Side-chain substitutions in a minibinder for an SMP-30/gluconolaconase/LRE-like protein

The target is an SMP-30/gluconolaconase/LRE-like protein from Pseudomonadota, or possibly one domain of it.

Target sequence: MNRLGRDEPLPPQMQGRWIGADDPLSELVVNGGTITCFGSVVNYDHKVIIEKDGALTVGLGVDDDSRIDDFQRENITGLVITPDGRFVVYNVRFGLEFVRPTP

Starting binder, 76 residues: SLEDELKRELERIRRQFRQVYDDFFEEAPSLIAENSPSARREFRQLQRETDQKFDALAAERDAVQERLAEAEAANQ

Structure prediction before any mutation:
């Protein structure tokens, strides 16, 4: 598993502004390696990018074990573009689909 | 020493946190991609099971950290 630092960009397909499919007040912004979810920057240290079964997945992690519990449960930890083109963001407590905002 | 044993125990727990997450991370995308009613139920179940494992590990870590703090204070 190749770990990439915070300043390495997320895949181009994930870049830009997204809104919740069921809640247009939910906002996700990806700018390079920076992820802002509901106005708060996700404080992660490393990511892995995996393509498997037609899905493009990014997993987020932290290096500091004092932060592992809080990070894994209070922040997004996974971002996936499915083979049918849905963008889903998840952790162990939620999963939300995001779409591009309409012009 | 007790301090050394407790530090090793914290490292074991840290490795378990990472393994529990790695298992979740590897399994979740396929369920999300399938998106059938059964896959959605399986994803929610996976989330609950993983969160329960995190709760148990967090409790274990907290207990070991308290013991380590006591051992460190006793050596000062």
């Amino acid at each position: 598993m190749n770990r990439l630092g915070r300043d390495e960009p997320l895949p181009p397909q994930m870049q830009g502004r997204w809104i919740g499919a069921d809640d247009p007040l939910s906002e996700l912004v990806v700018n390079g390696g920076t992820i802002t979810c509901f106005g708060s920057v996700v404080n992660y240290d490393h990511k892995v990018i995996i393509e498997k079964d037609g899905a493009l997945t990014v997993g987020l992690g932290v290096d500091d074990d004092s932060r592992i519990d809080d990070f894994q449960r209070e922040n997004i930890t996974g971002l996936v573009i499915t083979p049918d083109g849905r963008f889903v963001v998840y952790n162990v407590r939620f999963g939300l689909e995001f779409v591009r905002p309409t012009p | 020493s007790l301090e050394d044993e407790l530090k090793r125990e914290l490292e074991r727990i840290r490795r378990q946190f990472r393994q529990v997450y790695d298992d979740f991370f590897e399994e979740a995308p396929s369920l999300i991609a399938e998106n059938s009613p059964s896959a959605r139920r399986e994803f929610r179940q996976l989330q609950r099971e993983t969160d329960q494992k995190f709760d148990a590990l967090a409790a274990e870590r907290d207990a070991v950290q308290e013991r380590l703090a006591e051992a460190e204070a006793a050596n000062q």

The site on the target combines a strand surface bearing Thr77, Val80, Val88 and Tyr90, a loop carrying Val92 and Arg93, and a largely polar helical stretch from Asp65 to Arg73. The binder lays two helices across it. Nothing here is measured: structures and outcomes alike are computed predictions. Each variant is built from, and compared with, the current lead, the best design so far.

1. Tyrosine in place of the binder's Asp22 is predicted to make no difference to binding. The aspartate, in the first helix, has no lasting partner, whereas the tyrosine hydrogen-bonds to target Arg3. Such a peripheral bond may gain little over bonding to water. The starting design remains the current lead.

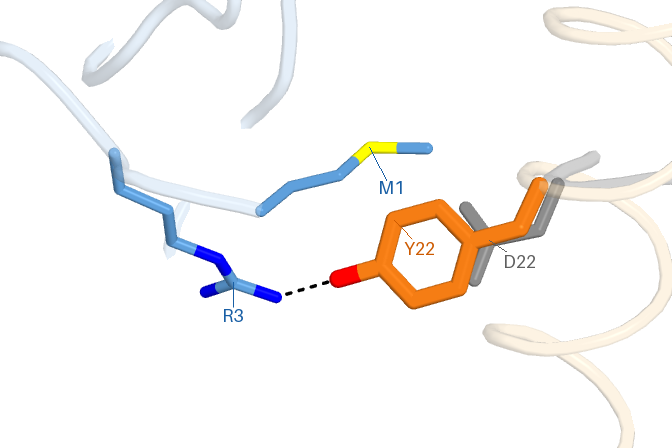
Tyrosine (orange) in place of Asp22 (gray), with target Met1 and Arg3 in blue. Throughout, dashed lines are the polar contacts of just the one model drawn; the text counts only contacts that most of the models share.

2. The binder is modified with tyrosine in place of Gln47, and its predicted affinity falls sharply. From the second helix, the glutamine hydrogen-bonds to the backbone of target Asn91 and Phe94 and rests against Val92. The variant cannot be placed reliably on the target, perhaps because a bulky ring cannot reproduce the amide's bonds.

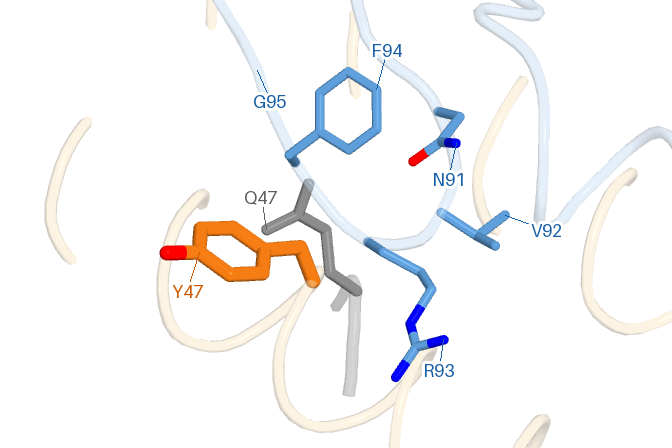
Tyrosine in place of Gln47, with target residues Asn91 to Gly95.

3. The modelled complex with valine in place of the binder's Ala28 is likely no tighter or looser than with the current lead. Both side chains meet target Tyr90 from the first helix, although binder Phe43 loses its contact with that ring. A little extra bulk seems tolerated, but the valine is not kept.

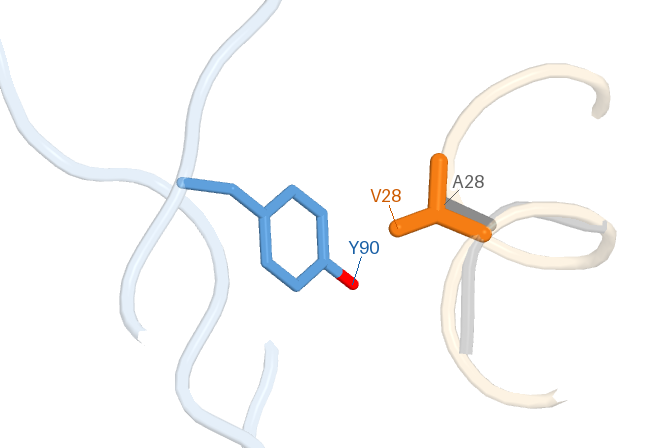
Valine in place of Ala28, with target Tyr90.

4. Here arginine in place of Ala28 greatly lowers predicted binding. The alanine lies against target Tyr90, while the arginine variant has no dependable modelled arrangement. A space that accepts alanine or valine probably cannot house a long, charged chain.

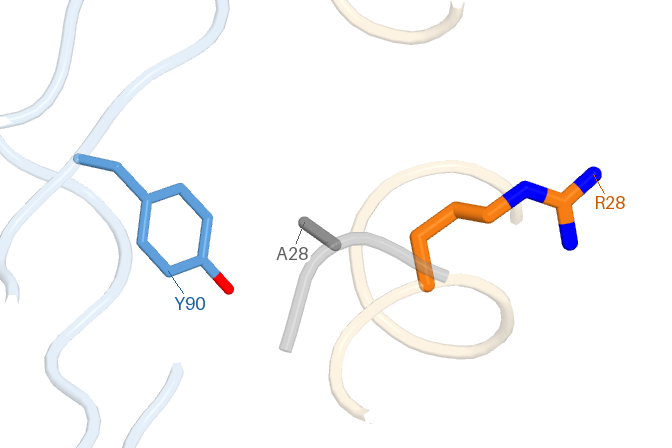
Arginine in place of Ala28, with target Tyr90.

5. Tyrosine in place of Arg14 is predicted to improve binding. The arginine, in the binder's first helix, touches target Asp65 without forming a salt bridge, and the tyrosine covers both Asp65 and Ser66. A rigid, flat ring may settle against this end of the target helix more readily than a flexible chain. This variant becomes the current lead.

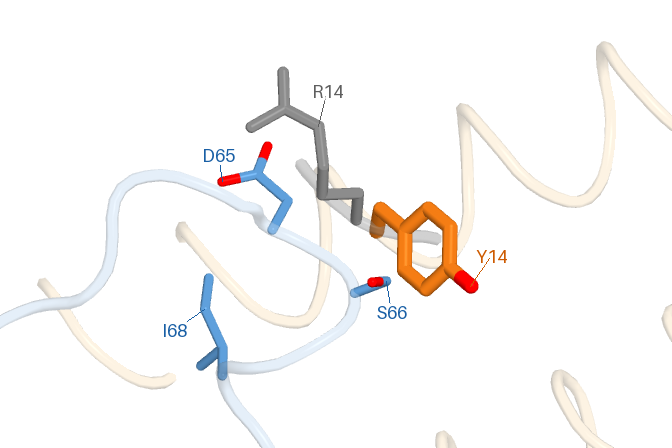
Tyrosine in place of Arg14, with target Asp65, Ser66 and Ile68.

6. The binder takes phenylalanine in place of both Tyr21 and Ala33, and its expected affinity falls. Phe21 still meets target Gln72 and Thr77 but has no hydroxyl for hydrogen bonding. Phe33, near the end of the first helix, adds target Ala55, Val80 and Pro83 to the alanine's contacts, while binder Phe25 and Ala28 lose some packing. The added ring may displace the helix, but the two effects cannot be separated.

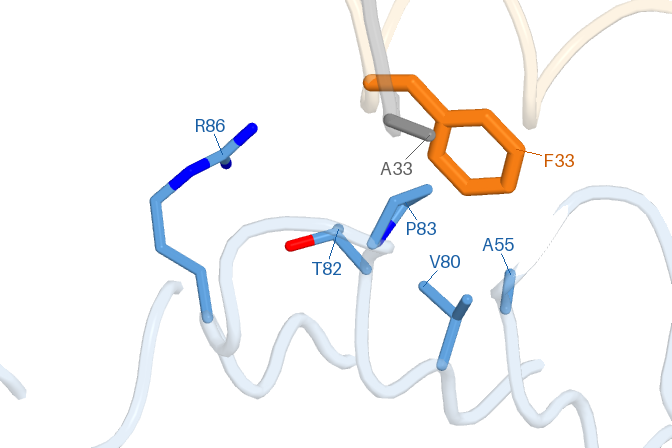
Phenylalanine in place of Ala33, with target Ala55, Val80, Thr82, Pro83 and Arg86.

7. With valine in place of Ala28 and isoleucine in place of Gln47, the complex is expected to be far looser than with the current lead. Val28 still touches target Tyr90. Ile47 meets target Arg93 and Phe94 but forfeits the glutamine's hydrogen bonds, and binder Ala33 parts from target Thr82 and Arg86. Since the valine alone appears neutral in variant 3, the isoleucine is the likelier cause.

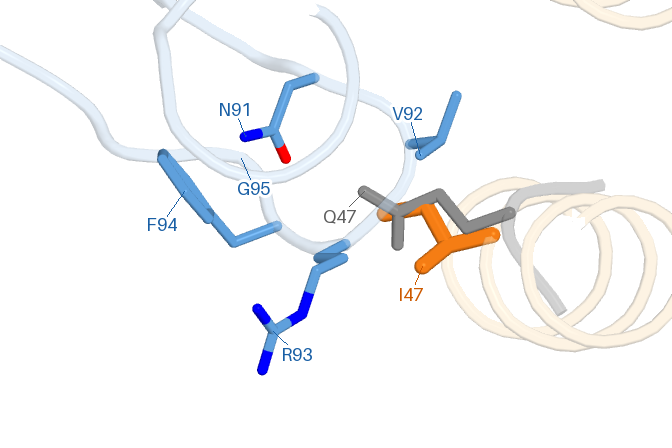
Isoleucine in place of Gln47, with target residues Asn91 to Gly95.

8. Here lysine in place of Ile32 lowers modelled binding. The isoleucine, late in the first helix, covers target Val80, Val88 and Tyr90, and its backbone bonds to target Arg86. Lysine keeps only the Val80 and Tyr90 contacts. Its charge is probably ill suited to this hydrophobic patch.

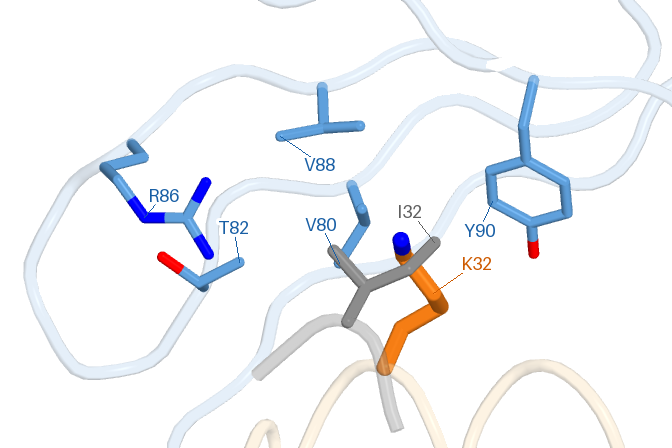
Lysine in place of Ile32, with target Val80, Thr82, Arg86, Val88 and Tyr90.

9. Tryptophan in place of Ala33 is predicted to impair binding. It retains the contacts with target Thr82 and Arg86 and adds Asp53, Ala55 and Pro83, but binder Phe54 loses touch with target Val92. As in variant 6, a large ring here gains local contacts while distant ones lapse, which suggests that it disturbs the binder's seating.

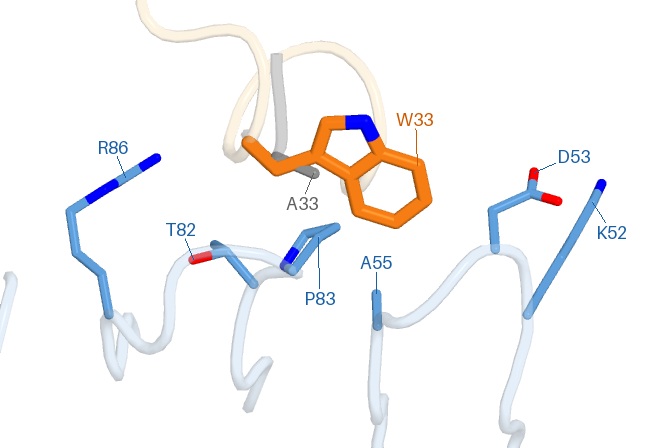
Tryptophan in place of Ala33, with target Asp53, Ala55, Thr82, Pro83 and Arg86.

10. The binder receives tryptophan in place of Tyr21 and valine in place of Ala33, and its computed affinity holds steady. Trp21 preserves the packing against target Gln72 and Thr77, and Val33 adds target Pro83 to the alanine's partners. Both seem to be accommodated, though opposing effects could cancel. Neither is carried forward.

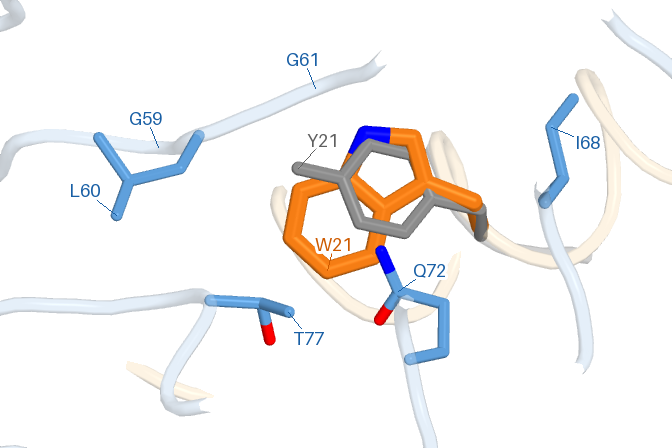
Tryptophan in place of Tyr21, with target Leu60, Ile68, Gln72 and Thr77.

11. The complex with glutamine in place of the binder's Phe25 is predicted to be tighter than with the current lead. The phenylalanine, in the first helix, spreads over target Val48, Ile50, Thr57, Val58 and Gly59. Glutamine instead lies against target Tyr90 and hydrogen-bonds to it. A slimmer polar chain may suit this partly polar surface better than a broad ring. The variant becomes the current lead, with Tyr14 retained.

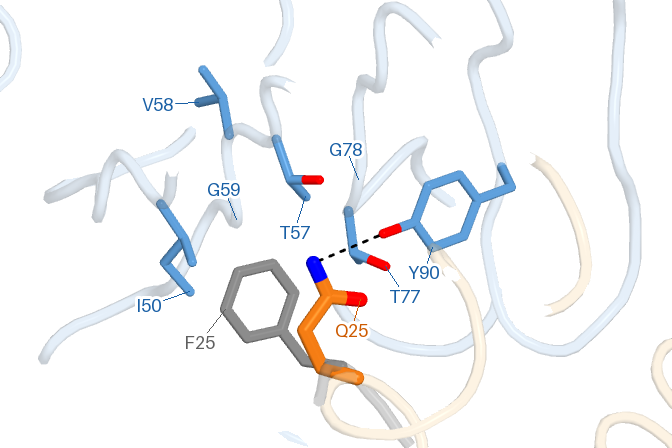
Glutamine in place of Phe25, with target Ile50, Thr57, Val58, Gly59, Thr77 and Tyr90.

12. Here arginine in place of Tyr14, together with threonine in place of Phe43, greatly lowers predicted binding. Arg14 still reaches target Asp65 and also meets Ser66. Phe43, in the second helix, only grazes target Tyr90, Asn91 and Phe94, and threonine makes no lasting contact. Binder Ala33 also separates from target Thr82 and Arg86. Reversing variant 5 probably explains part of the loss, and removing the Phe43 ring may add to it.

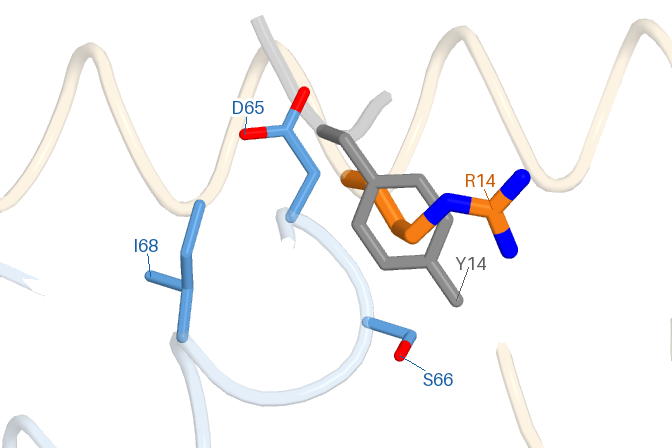
Arginine in place of Tyr14, with target Asp65, Ser66 and Ile68.

13. Serine in place of the binder's Ala58 is expected to leave binding unchanged. The alanine, in the second helix, brushes target Asp69 and Arg73, and the serine hydrogen-bonds to Asp69. That bond may merely repay the cost of displacing water. The serine is not kept.

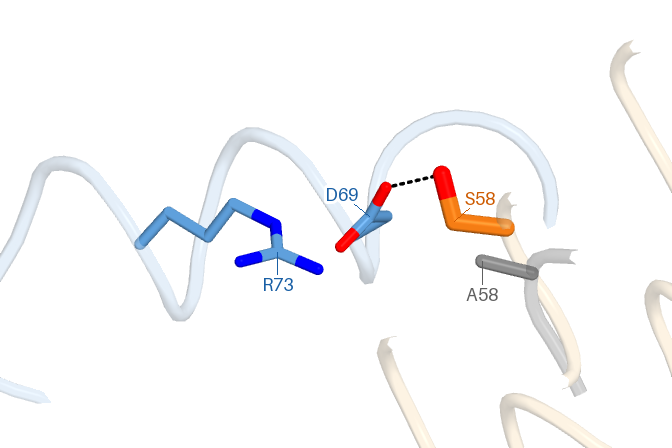
Serine in place of Ala58, with target Asp69 and Arg73.

14. The binder is altered by aspartate in place of Glu34 and glycine in place of Ser38, and its predicted affinity rises. These positions flank the loop between its helices, and neither holds a target contact before or after. Elsewhere, binder Tyr21 trades hydrogen bonds with target Thr77 for one to the Leu60 backbone, and gains contact with target Ile68 and Phe71. An adjusted turn might reseat the helices, but the contacts do not establish a cause. Both substitutions pass into the current lead.

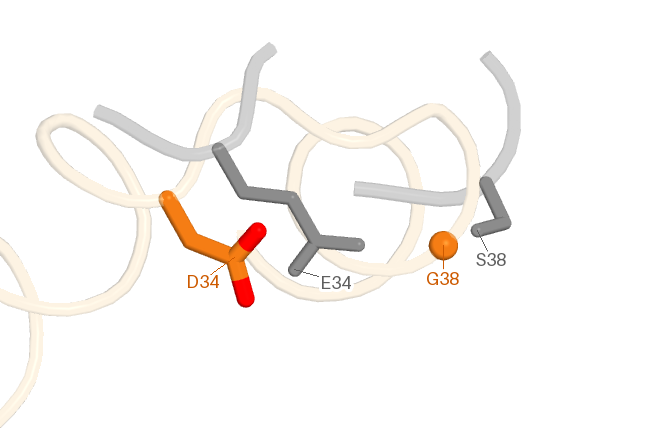
Aspartate in place of Glu34 and glycine in place of Ser38, with no target residue near enough to draw.

15. With leucine in place of the binder's Phe54, the modelled complex is likely looser than with the current lead. Both residues reach from the second helix to target Gln72 and Val92, and leucine adds packing and a backbone hydrogen bond with target Arg73. Binder Arg18 loses target Ile68, but the contacts offer no clear explanation. The ring may simply fill the space better.

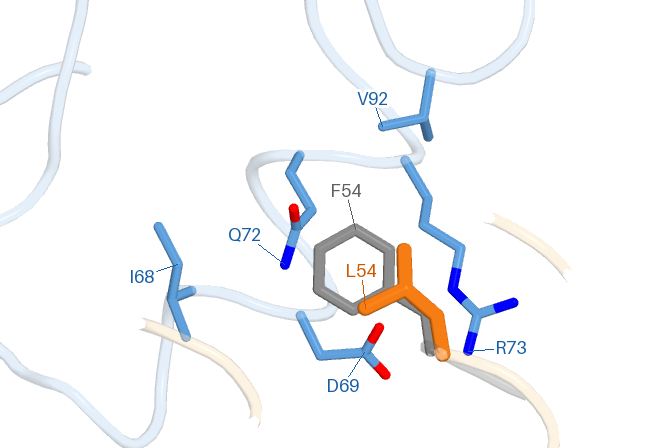
Leucine in place of Phe54, with target Gln72, Arg73 and Val92.

16. Here leucine in place of Tyr14 lowers expected binding. Both touch target Asp65 and Ser66, so no lost partner accounts for it. With arginine also less favored, the position seems to reward tyrosine's flat ring or its hydroxyl more than hydrophobicity alone.

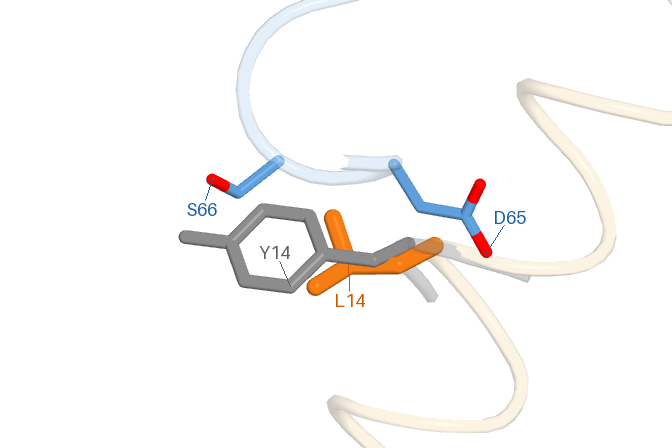
Leucine in place of Tyr14, with target Asp65 and Ser66.

17. Methionine in place of Gln47, combined with leucine in place of Phe54, is predicted to impair binding severely. Met47 lies against target Val92, Arg93 and Phe94 without bonding to their backbone, while Leu54 repeats its contacts from variant 15. The loss exceeds that with leucine alone, which again points to the missing amide.

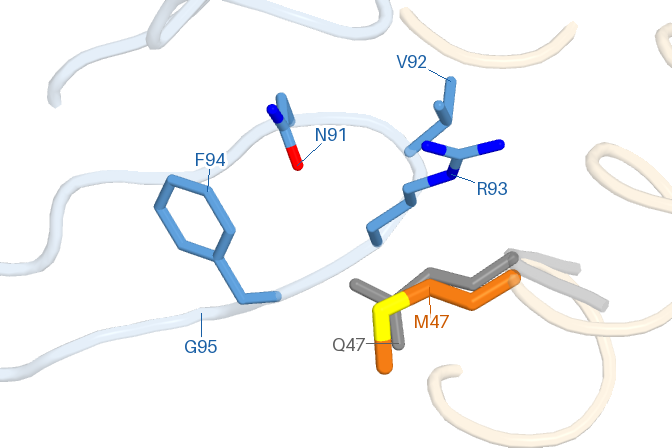
Methionine in place of Gln47, with target residues Asn91 to Gly95.

The best design is variant 14, which is predicted to bind far better than the starting design. It carries tyrosine in place of Arg14, glutamine in place of Phe25, aspartate in place of Glu34 and glycine in place of Ser38, and its interface is modelled with confidence.

Final sequence: SLEDELKRELERIYRQFRQVYDDFQEEAPSLIADNSPGARREFRQLQRETDQKFDALAAERDAVQERLAEAEAANQ

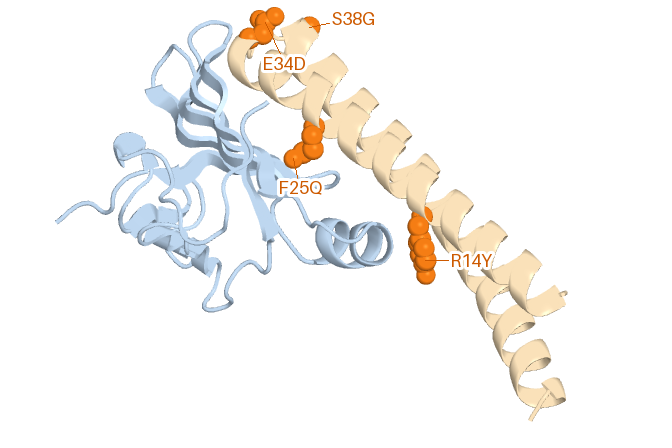
The final complex, with the target pale blue, the binder pale orange and the side chains that differ from the start as orange spheres.

Against this target, the predictions favor glutamine at binder position 47, bonded to the backbone of target Asn91 and Phe94. Every variant lacking it fares far worse. Around target Tyr90 they favor a small residue at binder position 28, a hydrophobic one at 32, and glutamine over phenylalanine at 25, where the amide bonds to target Thr77 in the final complex. Along the target helix they favor tyrosine at 14 and phenylalanine at 54, with an aromatic ring at 21 in every design examined. Binder Asp34 and Gly38 are favored as a pair, apparently acting indirectly.

The final model also sets binder Phe24 and Phe43 against target Tyr90, and forms salt bridges from binder Asp51, Asp55 and Arg61 to target Arg93, Arg73 and Asp69 respectively, though none of these is tested alone. In the binder, the predictions disfavor long, positively charged chains at 28 and 32, large rings at 33, and leucine at 14 or 54. They also caution that an added contact does not by itself mean a better fit.